How does a protein grip a surface that is charged and greasy at once? Our target, a bacterial ASCH domain-containing protein, offers a patch of strands and loops where arginines and acidic residues mingle with nonpolar side chains. The binder is a nanobody, and each round compares a variant with the best design so far, which we call the reference. All the structures and binding effects here are computed predictions, not experimental findings.

Here is the target: MKALSVVTHAGELICSGKKTLEIRRWLPEEIPLIDLAIVQNQHRLSMERPTDEEGMVVAVVDVCCVREWDREDAESACSQWDSGWYAWELENIRVVRGKFKAPAKRRIYSIDIDYETLSFTEHYQKK

And here is the starting nanobody: QVQLVETGGGLVQAGGSLRLSCAASGNIKRIDEMGWFRQAPGKQRELVAAITRGGRAAYADSVKGRFTISRDNTKGSVYLQMNSLKPEDTAVYYCAADIITKRGLLTEYWGRGTQVTVSS

In silico complex, binder last:
Amino acid sequence: MKALSVVTHAGELICSGKKTLEIRRWLPEEIPLIDLAIVQNQHRLSMERPTDEEGMVVAVVDVCCVREWDREDAESACSQWDSGWYAWELENIRVVRGKFKAPAKRRIYSIDIDYETLSFTEHYQKK
Amino acid sequence: QVQLVETGGGLVQAGGSLRLSCAASGNIKRIDEMGWFRQAPGKQRELVAAITRGGRAAYADSVKGRFTISRDNTKGSVYLQMNSLKPEDTAVYYCAADIITKRGLLTEYWGRGTQVTVSS
């Protein structure tokens, strides 16, 4: 699967349905991103340590729209607005049952998880 | 926002030395870790050295003992002293800075790069 890491507690906000926008300064190479695994950091990623082996797989999402965000998006992003960033719309949010450890890395990366082995507790669907 | 500008690249003979400088401008108070990456043609960009705000440095094995990273937090500058240069050090060298926003968003900023060419 493809994966995207999120900062501490952002994964919890995604799993609760409160956070429906992920904010990045960069665009994905392609859209849509289907079955994107969300990996929450346990430790901050750095240049020296760009991989956190203690990451937690918490959700699977689709990203079908990426746009510039505005001040009204701050609540859905669970973040303070700032100019020059992109909102990644998180759709079809599937909360992983029995969250488990996997590496968290910077940007979009490949993770050794078979989607067919996952089960989910919650499903948030955008209309 | 932050802009990064590298200087000090050029052509040098094997065994020679160069000193790279990177000046940050903009909101430099939010800069956390700074570092140098390099990319040779046809290769992936790789970490050369990184330094924390507190001055803790880390180096790629290929440059350890030959390169020294340092920073000036007041100016938002980072430096790379490159000694005992080898032809395999030939690459475009990029300055990078990590910024953490008030809400914990991590973003990285990159310079445009400076060419280092080491001739035999």

Numbering is sequential along each chain, rather than by an antibody scheme.

## Round 1: I100L and K102V

We begin in the binder's CDR3 loop with I100L and K102V. The starting design has no reliable placement on the target, so neither old residue has contacts we can name. With both mutations, binding is expected to stay about level with the reference. The variant has no reliable placement either, and we keep the start.

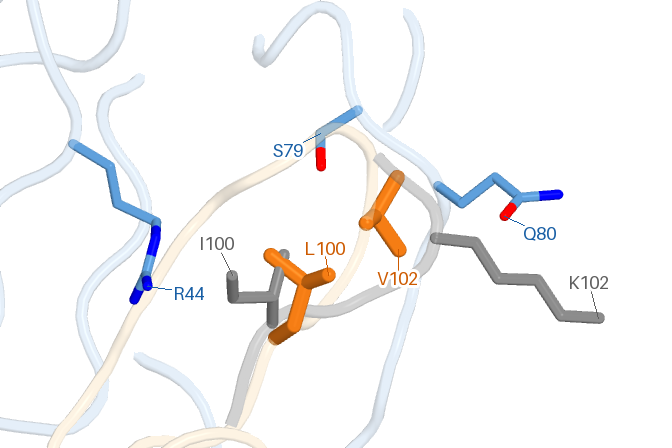
Binder mutations I100L and K102V with target R44, S79 and Q80; old side chains are gray, new ones orange and target residues blue. Here and below, any dashes link polar atoms that lie close in one sampled model; the discussion ignores those that don't recur across predictions.

## Round 2: D98E

D98E lengthens an acidic CDR3 side chain whose partners are unknown. Predicted affinity goes down. With neither design convincingly docked, contacts cannot tell us why, and D98 stays.

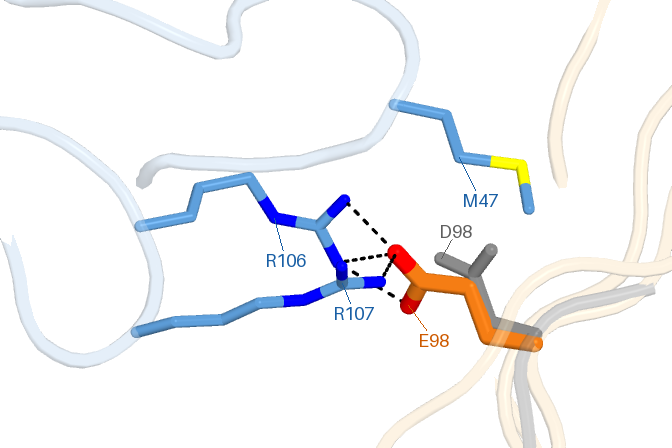
D98E with target M47, R106 and R107, the old binder overlaid on the new pose.

## Round 3: R103H

Next, a CDR3 arginine, also without assignable contacts, becomes histidine. Carrying R103H, the binder is essentially unchanged in predicted binding. Its position remains uncertain, and the reference stands.

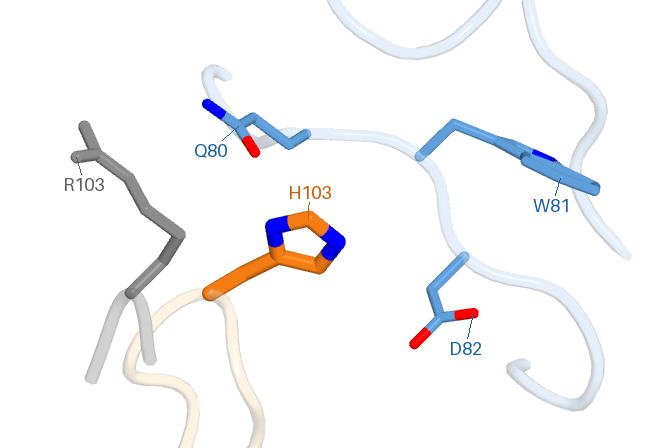
R103H with target Q80, W81 and D82, the old binder overlaid on the new pose.

## Round 4: E33T and K102V

Now E33T in CDR1 and K102V in CDR3 remove two charges from the undocked start. Once both are in, binding is expected to increase greatly, and this becomes our reference.

A definite pose appears, with binder T33 against target M47 and E48, and binder V102 grazing target Q80. Removing a negative charge beside E48 plausibly relieves repulsion, though this round cannot separate the two mutations.

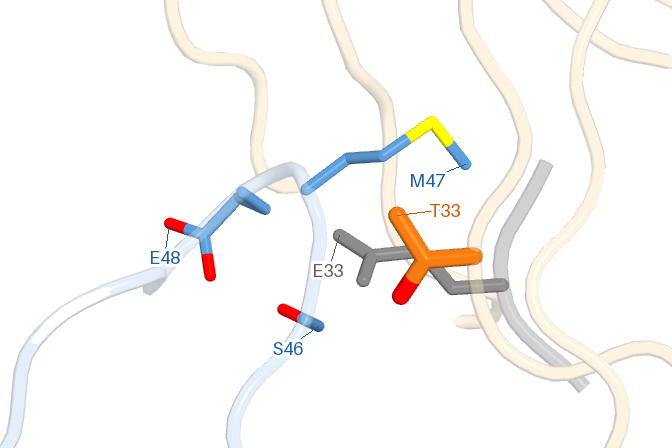
E33T with target S46, M47 and E48.

## Round 5: G104D and E108D

G104D and E108D both lie in CDR3. G104 only brushes target V7 and R44. E108 makes a backbone hydrogen bond to target R25, rests on target R106, and forms salt bridges with it and target R107. Predicted affinity goes up, and we carry both mutations forward.

Binder D104 gains a salt bridge and a backbone hydrogen bond to target R44, while D108 keeps the links to R25 and R107. Elsewhere, binder T107 gains a hydrogen bond to R25, binder D32 loses its bridge to R44, and binder D98 comes off target S46. The acids may now fit these arginines better, but the credit belongs to the pair.

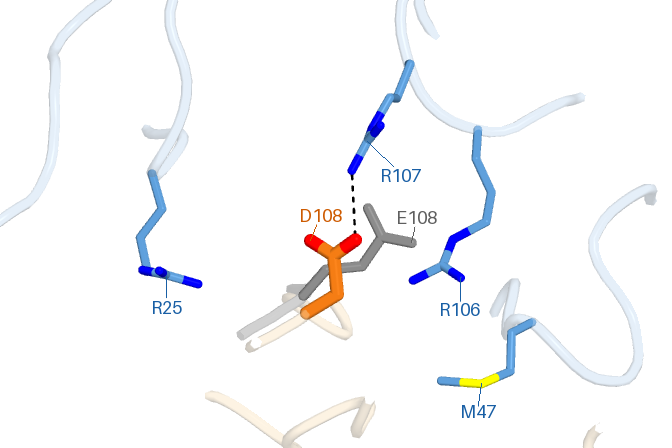
E108D with target R25, M47, R106 and R107.

## Round 6: D98F and Y109A

Staying in CDR3, we have D98F and Y109A. D98 touches target M47, hydrogen-bonds to its backbone and pairs with target R106, while Y109 lies against target R25. Carrying both mutations, the binder is severely impaired in predicted binding.

It no longer docks reliably, and both are dropped. Phenylalanine cannot replace aspartate's polar bonds, and alanine offers little packing surface, so either could be responsible.

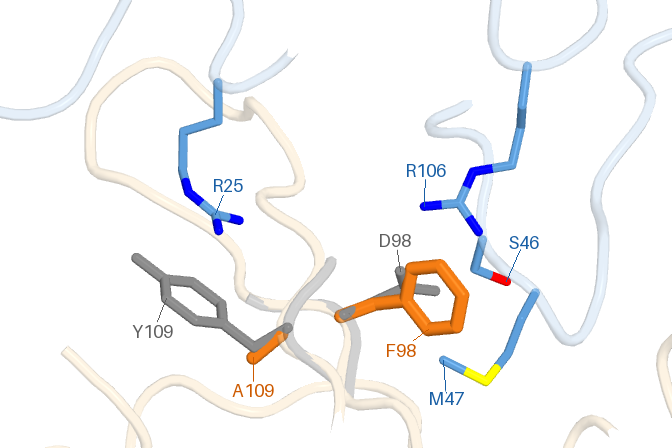
D98F and Y109A with target R25, S46, M47 and R106, the variant overlaid on the earlier pose.

## Round 7: I100L

I100L returns alone, at a CDR3 position where isoleucine just reaches target R44. With this mutation, binding is expected to increase, giving a new reference.

Leucine settles against R44, probably because its different branching suits the arginine's nonpolar stem. The same mutation brought no evident gain in round 1, when there was no settled interface to refine.

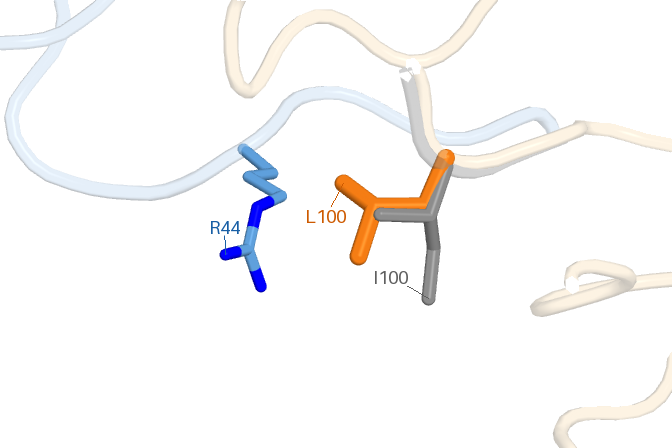
I100L with target R44.

## Round 8: T33H

T33H replaces the CDR1 threonine that rests on target M47. Predicted affinity is about flat, so we keep T33.

Histidine still meets M47 and adds a hydrogen bond to target E48, and binder L106 gains a backbone hydrogen bond to target R106. However, binder A50 and T52 come off E48, and binder A96 off M47. The gains and losses may simply cancel.

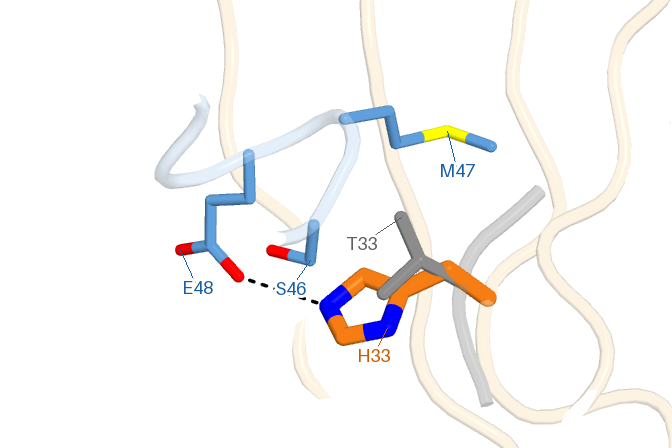
T33H with target S46, M47 and E48.

## Round 9: A96V and D98S

Consider A96V and D98S in CDR3. Both old residues touch target M47, and D98 also bonds to its backbone, contacts target S46 and pairs with target R106. Carrying these mutations, the binder is predicted to bind less well, and we discard them.

V96 still meets M47, but S98 only skims M47 and R106. Binder D108 picks up a bridge to R106, while binder L105 leaves target V7. Losing the aspartate is the likelier cause, though valine may contribute.

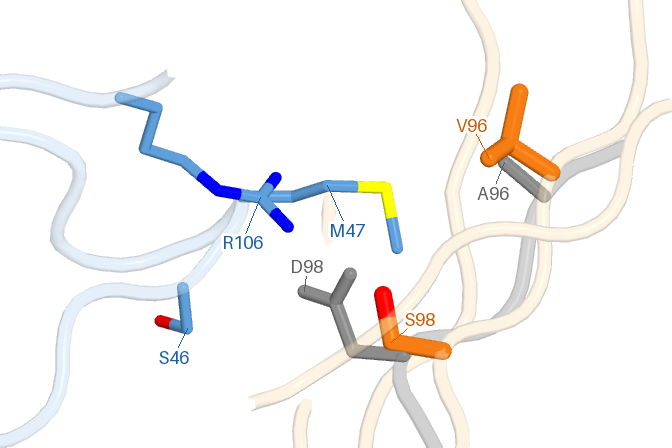
A96V and D98S with target S46, M47 and R106.

## Round 10: R103K

R103K preserves a positive charge in CDR3. The arginine lies against target I23, S79 and W85, hydrogen-bonds to S79 and the backbone of target Q80, and forms a salt bridge with target D82. Predicted affinity falls, so R103 stays.

Lysine retains only the packing against S79. In this pose, charge alone apparently cannot replace arginine's broad, hydrogen-bonding head.

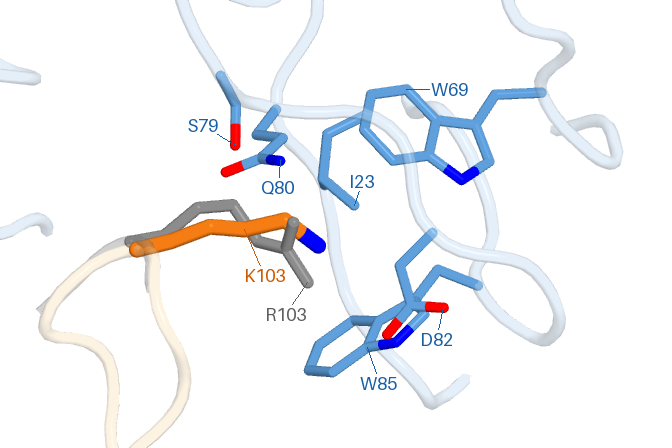
R103K with target I23, W69, S79, Q80, D82 and W85.

## Round 11: R56K and A97W

R56K alters a CDR2 arginine that touches and pairs with target E48, and A97W enlarges a CDR3 alanine that grazes target M47. With both in place, binding is expected to decrease sharply, and neither is kept.

No dependable pose remains. Tryptophan may be too bulky, or lysine a poorer partner for E48; we cannot tell which.

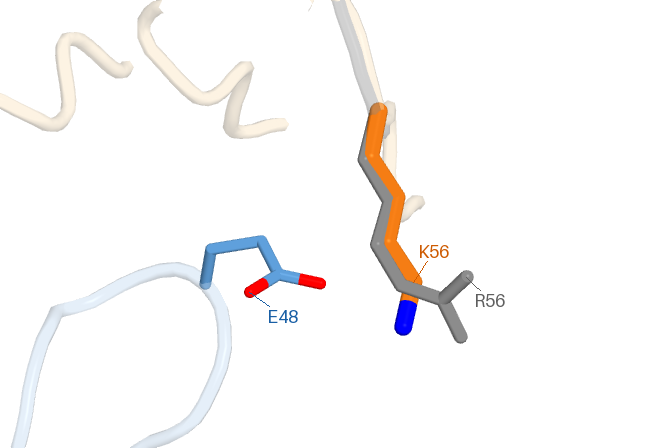
R56K with target E48, the variant overlaid on the earlier pose.

## Round 12: L106I

L106I moves a methyl group on a CDR3 leucine that nestles against target R44 and S46. Predicted affinity drops steeply, and leucine stays.

Isoleucine makes only glancing contact, now with target W26 and R106. Binder R103 and D104 lose their bridges to target D82 and R44, and binder L105 leaves target V7. New contacts from binder T33 to target S46 and binder Y109 to target R25 do not appear to compensate. Leucine's particular shape probably helps hold the loop in place.

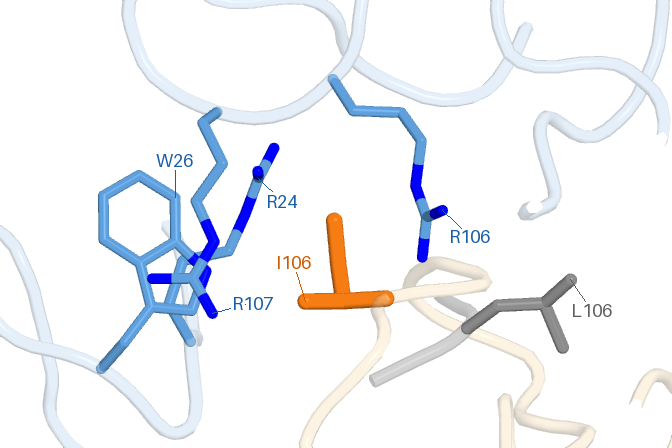
L106I with target R24, W26, R106 and R107, the old binder overlaid on the new pose.

## Round 13: L100P and L106Q

L100P and L106Q replace two CDR3 leucines that lean on target R44, with L106 also meeting target S46. Carrying both, the binder is much weaker in predicted binding, so the reference holds.

P100 still touches R44, but binder Q106 lies against target W26 and R107. The same two salt bridges break, and binder R103 loses its packing on target S79. That fits a need for leucine at binder position 106, although proline may also distort the loop.

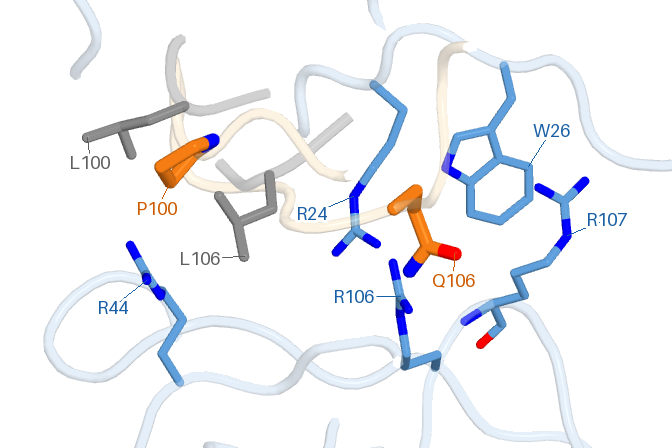
L100P and L106Q with target R24, W26, R44, R106 and R107, the old binder overlaid on the new pose.

## Round 14: T33E

T33E restores the original CDR1 glutamate where threonine touches target M47. Once it is back, binding is expected to decrease greatly, and we retain threonine.

E33 touches M47 and even bonds to its backbone, but the binder shifts. Binder D32 and L47 gain contacts with target R44 and M47, while binder A50 and T52 leave target E48 and binder D98 loses its hydrogen bond to M47. Since the bulky histidine is tolerated here, repulsion from E48 is a likelier explanation than size.

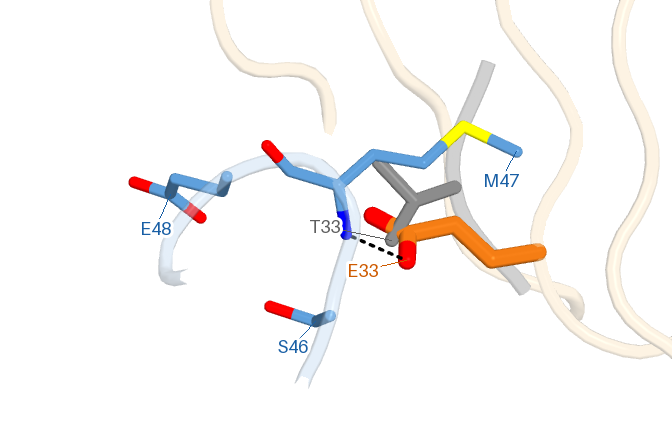
T33E with target S46, M47 and E48.

## Round 15: A50R

A50R puts a long, positive side chain in CDR2, where alanine touches target M47 and E48. Predicted affinity rises, and this is our new reference.

R50 lies against E48 and forms a salt bridge with it, and the pose moves. Binder R56 loses its own bridge to E48, and binder T52 and A96 lose their packing. In exchange, binder R30 reaches target D82 and W85, and binder I99 meets target R25. The gain may reflect both the new charge pair and the new seating.

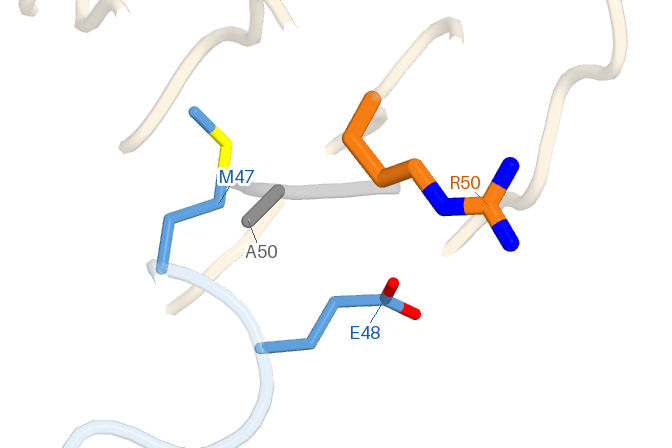
A50R with target M47 and E48.

## Round 16: D104R and Y109T

Back in CDR3, D104R reverses the charge of a residue now resting on target V7, and Y109T shrinks one that skims target R25 and R107. Carrying both, the binder is heavily impaired in predicted binding, and we drop them.

The variant has no trustworthy placement. An extra positive charge may be unwelcome among the target's arginines, but losing the tyrosine could matter too.

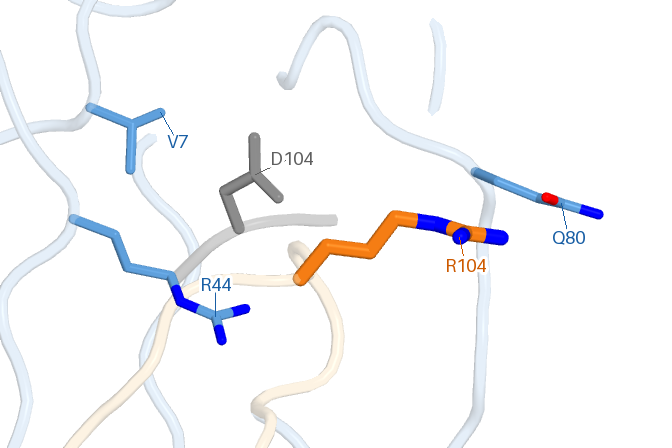
D104R with target V7, R44 and Q80, the variant overlaid on the earlier pose.

## Round 17: R103L and D104S

R103L and D104S remove neighbouring CDR3 charges. In the current pose, R103 has no consistent target partner, and D104 touches target V7. With these mutations, binding is expected to fall far below the reference, and neither is kept.

L103 only brushes target V7, A10, K19, C78 and S79, and S104 grazes target R44. Binder L100 loses its backbone hydrogen bond to target R25, and binder T101 leaves target I23 and R24. The old residues' own contacts hardly explain so large an effect; perhaps they support the loop's shape.

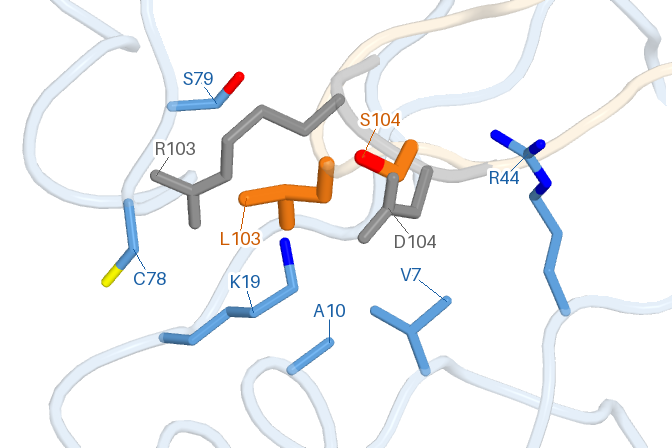
R103L and D104S with target V7, A10, K19, R44, C78 and S79.

## What this target wants

The best design is the one from round 15, carrying E33T, A50R, I100L, K102V, G104D and E108D. It has a confidently modelled interface and is predicted to bind far better than the start.

Here is its sequence: QVQLVETGGGLVQAGGSLRLSCAASGNIKRIDTMGWFRQAPGKQRELVARITRGGRAAYADSVKGRFTISRDNTKGSVYLQMNSLKPEDTAVYYCAADILTVRDLLTDYWGRGTQVTVSS

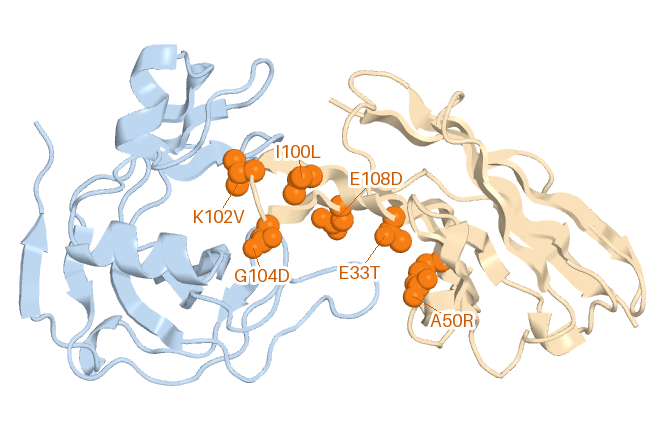
The final complex, with the target pale blue, the binder pale orange and side chains that differ from the start as orange spheres.

The predictions favor matching charge locally. Acids in CDR3 face the target's arginines, with binder D98 paired to target R106 and binder D108 to target R107. Basic residues face its acids, with binder R50 at target E48 and binder K29 and R30 at target D82. Target M47 is held by binder T33, D98 and the framework residue F37, and at binder position 33 threonine or histidine is strongly preferred to glutamate.

They also favor a closely fitted CDR3. Binder I99, L100, T101, V102 and L105 spread across target V7, I23, R24, R25 and W85, while binder L106 sits on target R44 and S46. Backbone hydrogen bonds from binder L100, L106 and D108 fasten this stretch, and leucine is preferred to isoleucine at both 100 and 106.

Finally, the predictions argue against an acid at binder position 33, against replacing D98 or L106, and against lysine at 103. With less certainty, because the mutations come in pairs, they discourage bulk at binder position 97 and the loss of R56, D104 or Y109. On this surface even a conservative swap can rearrange the modelled interface, so judge each one by what happens to the whole loop.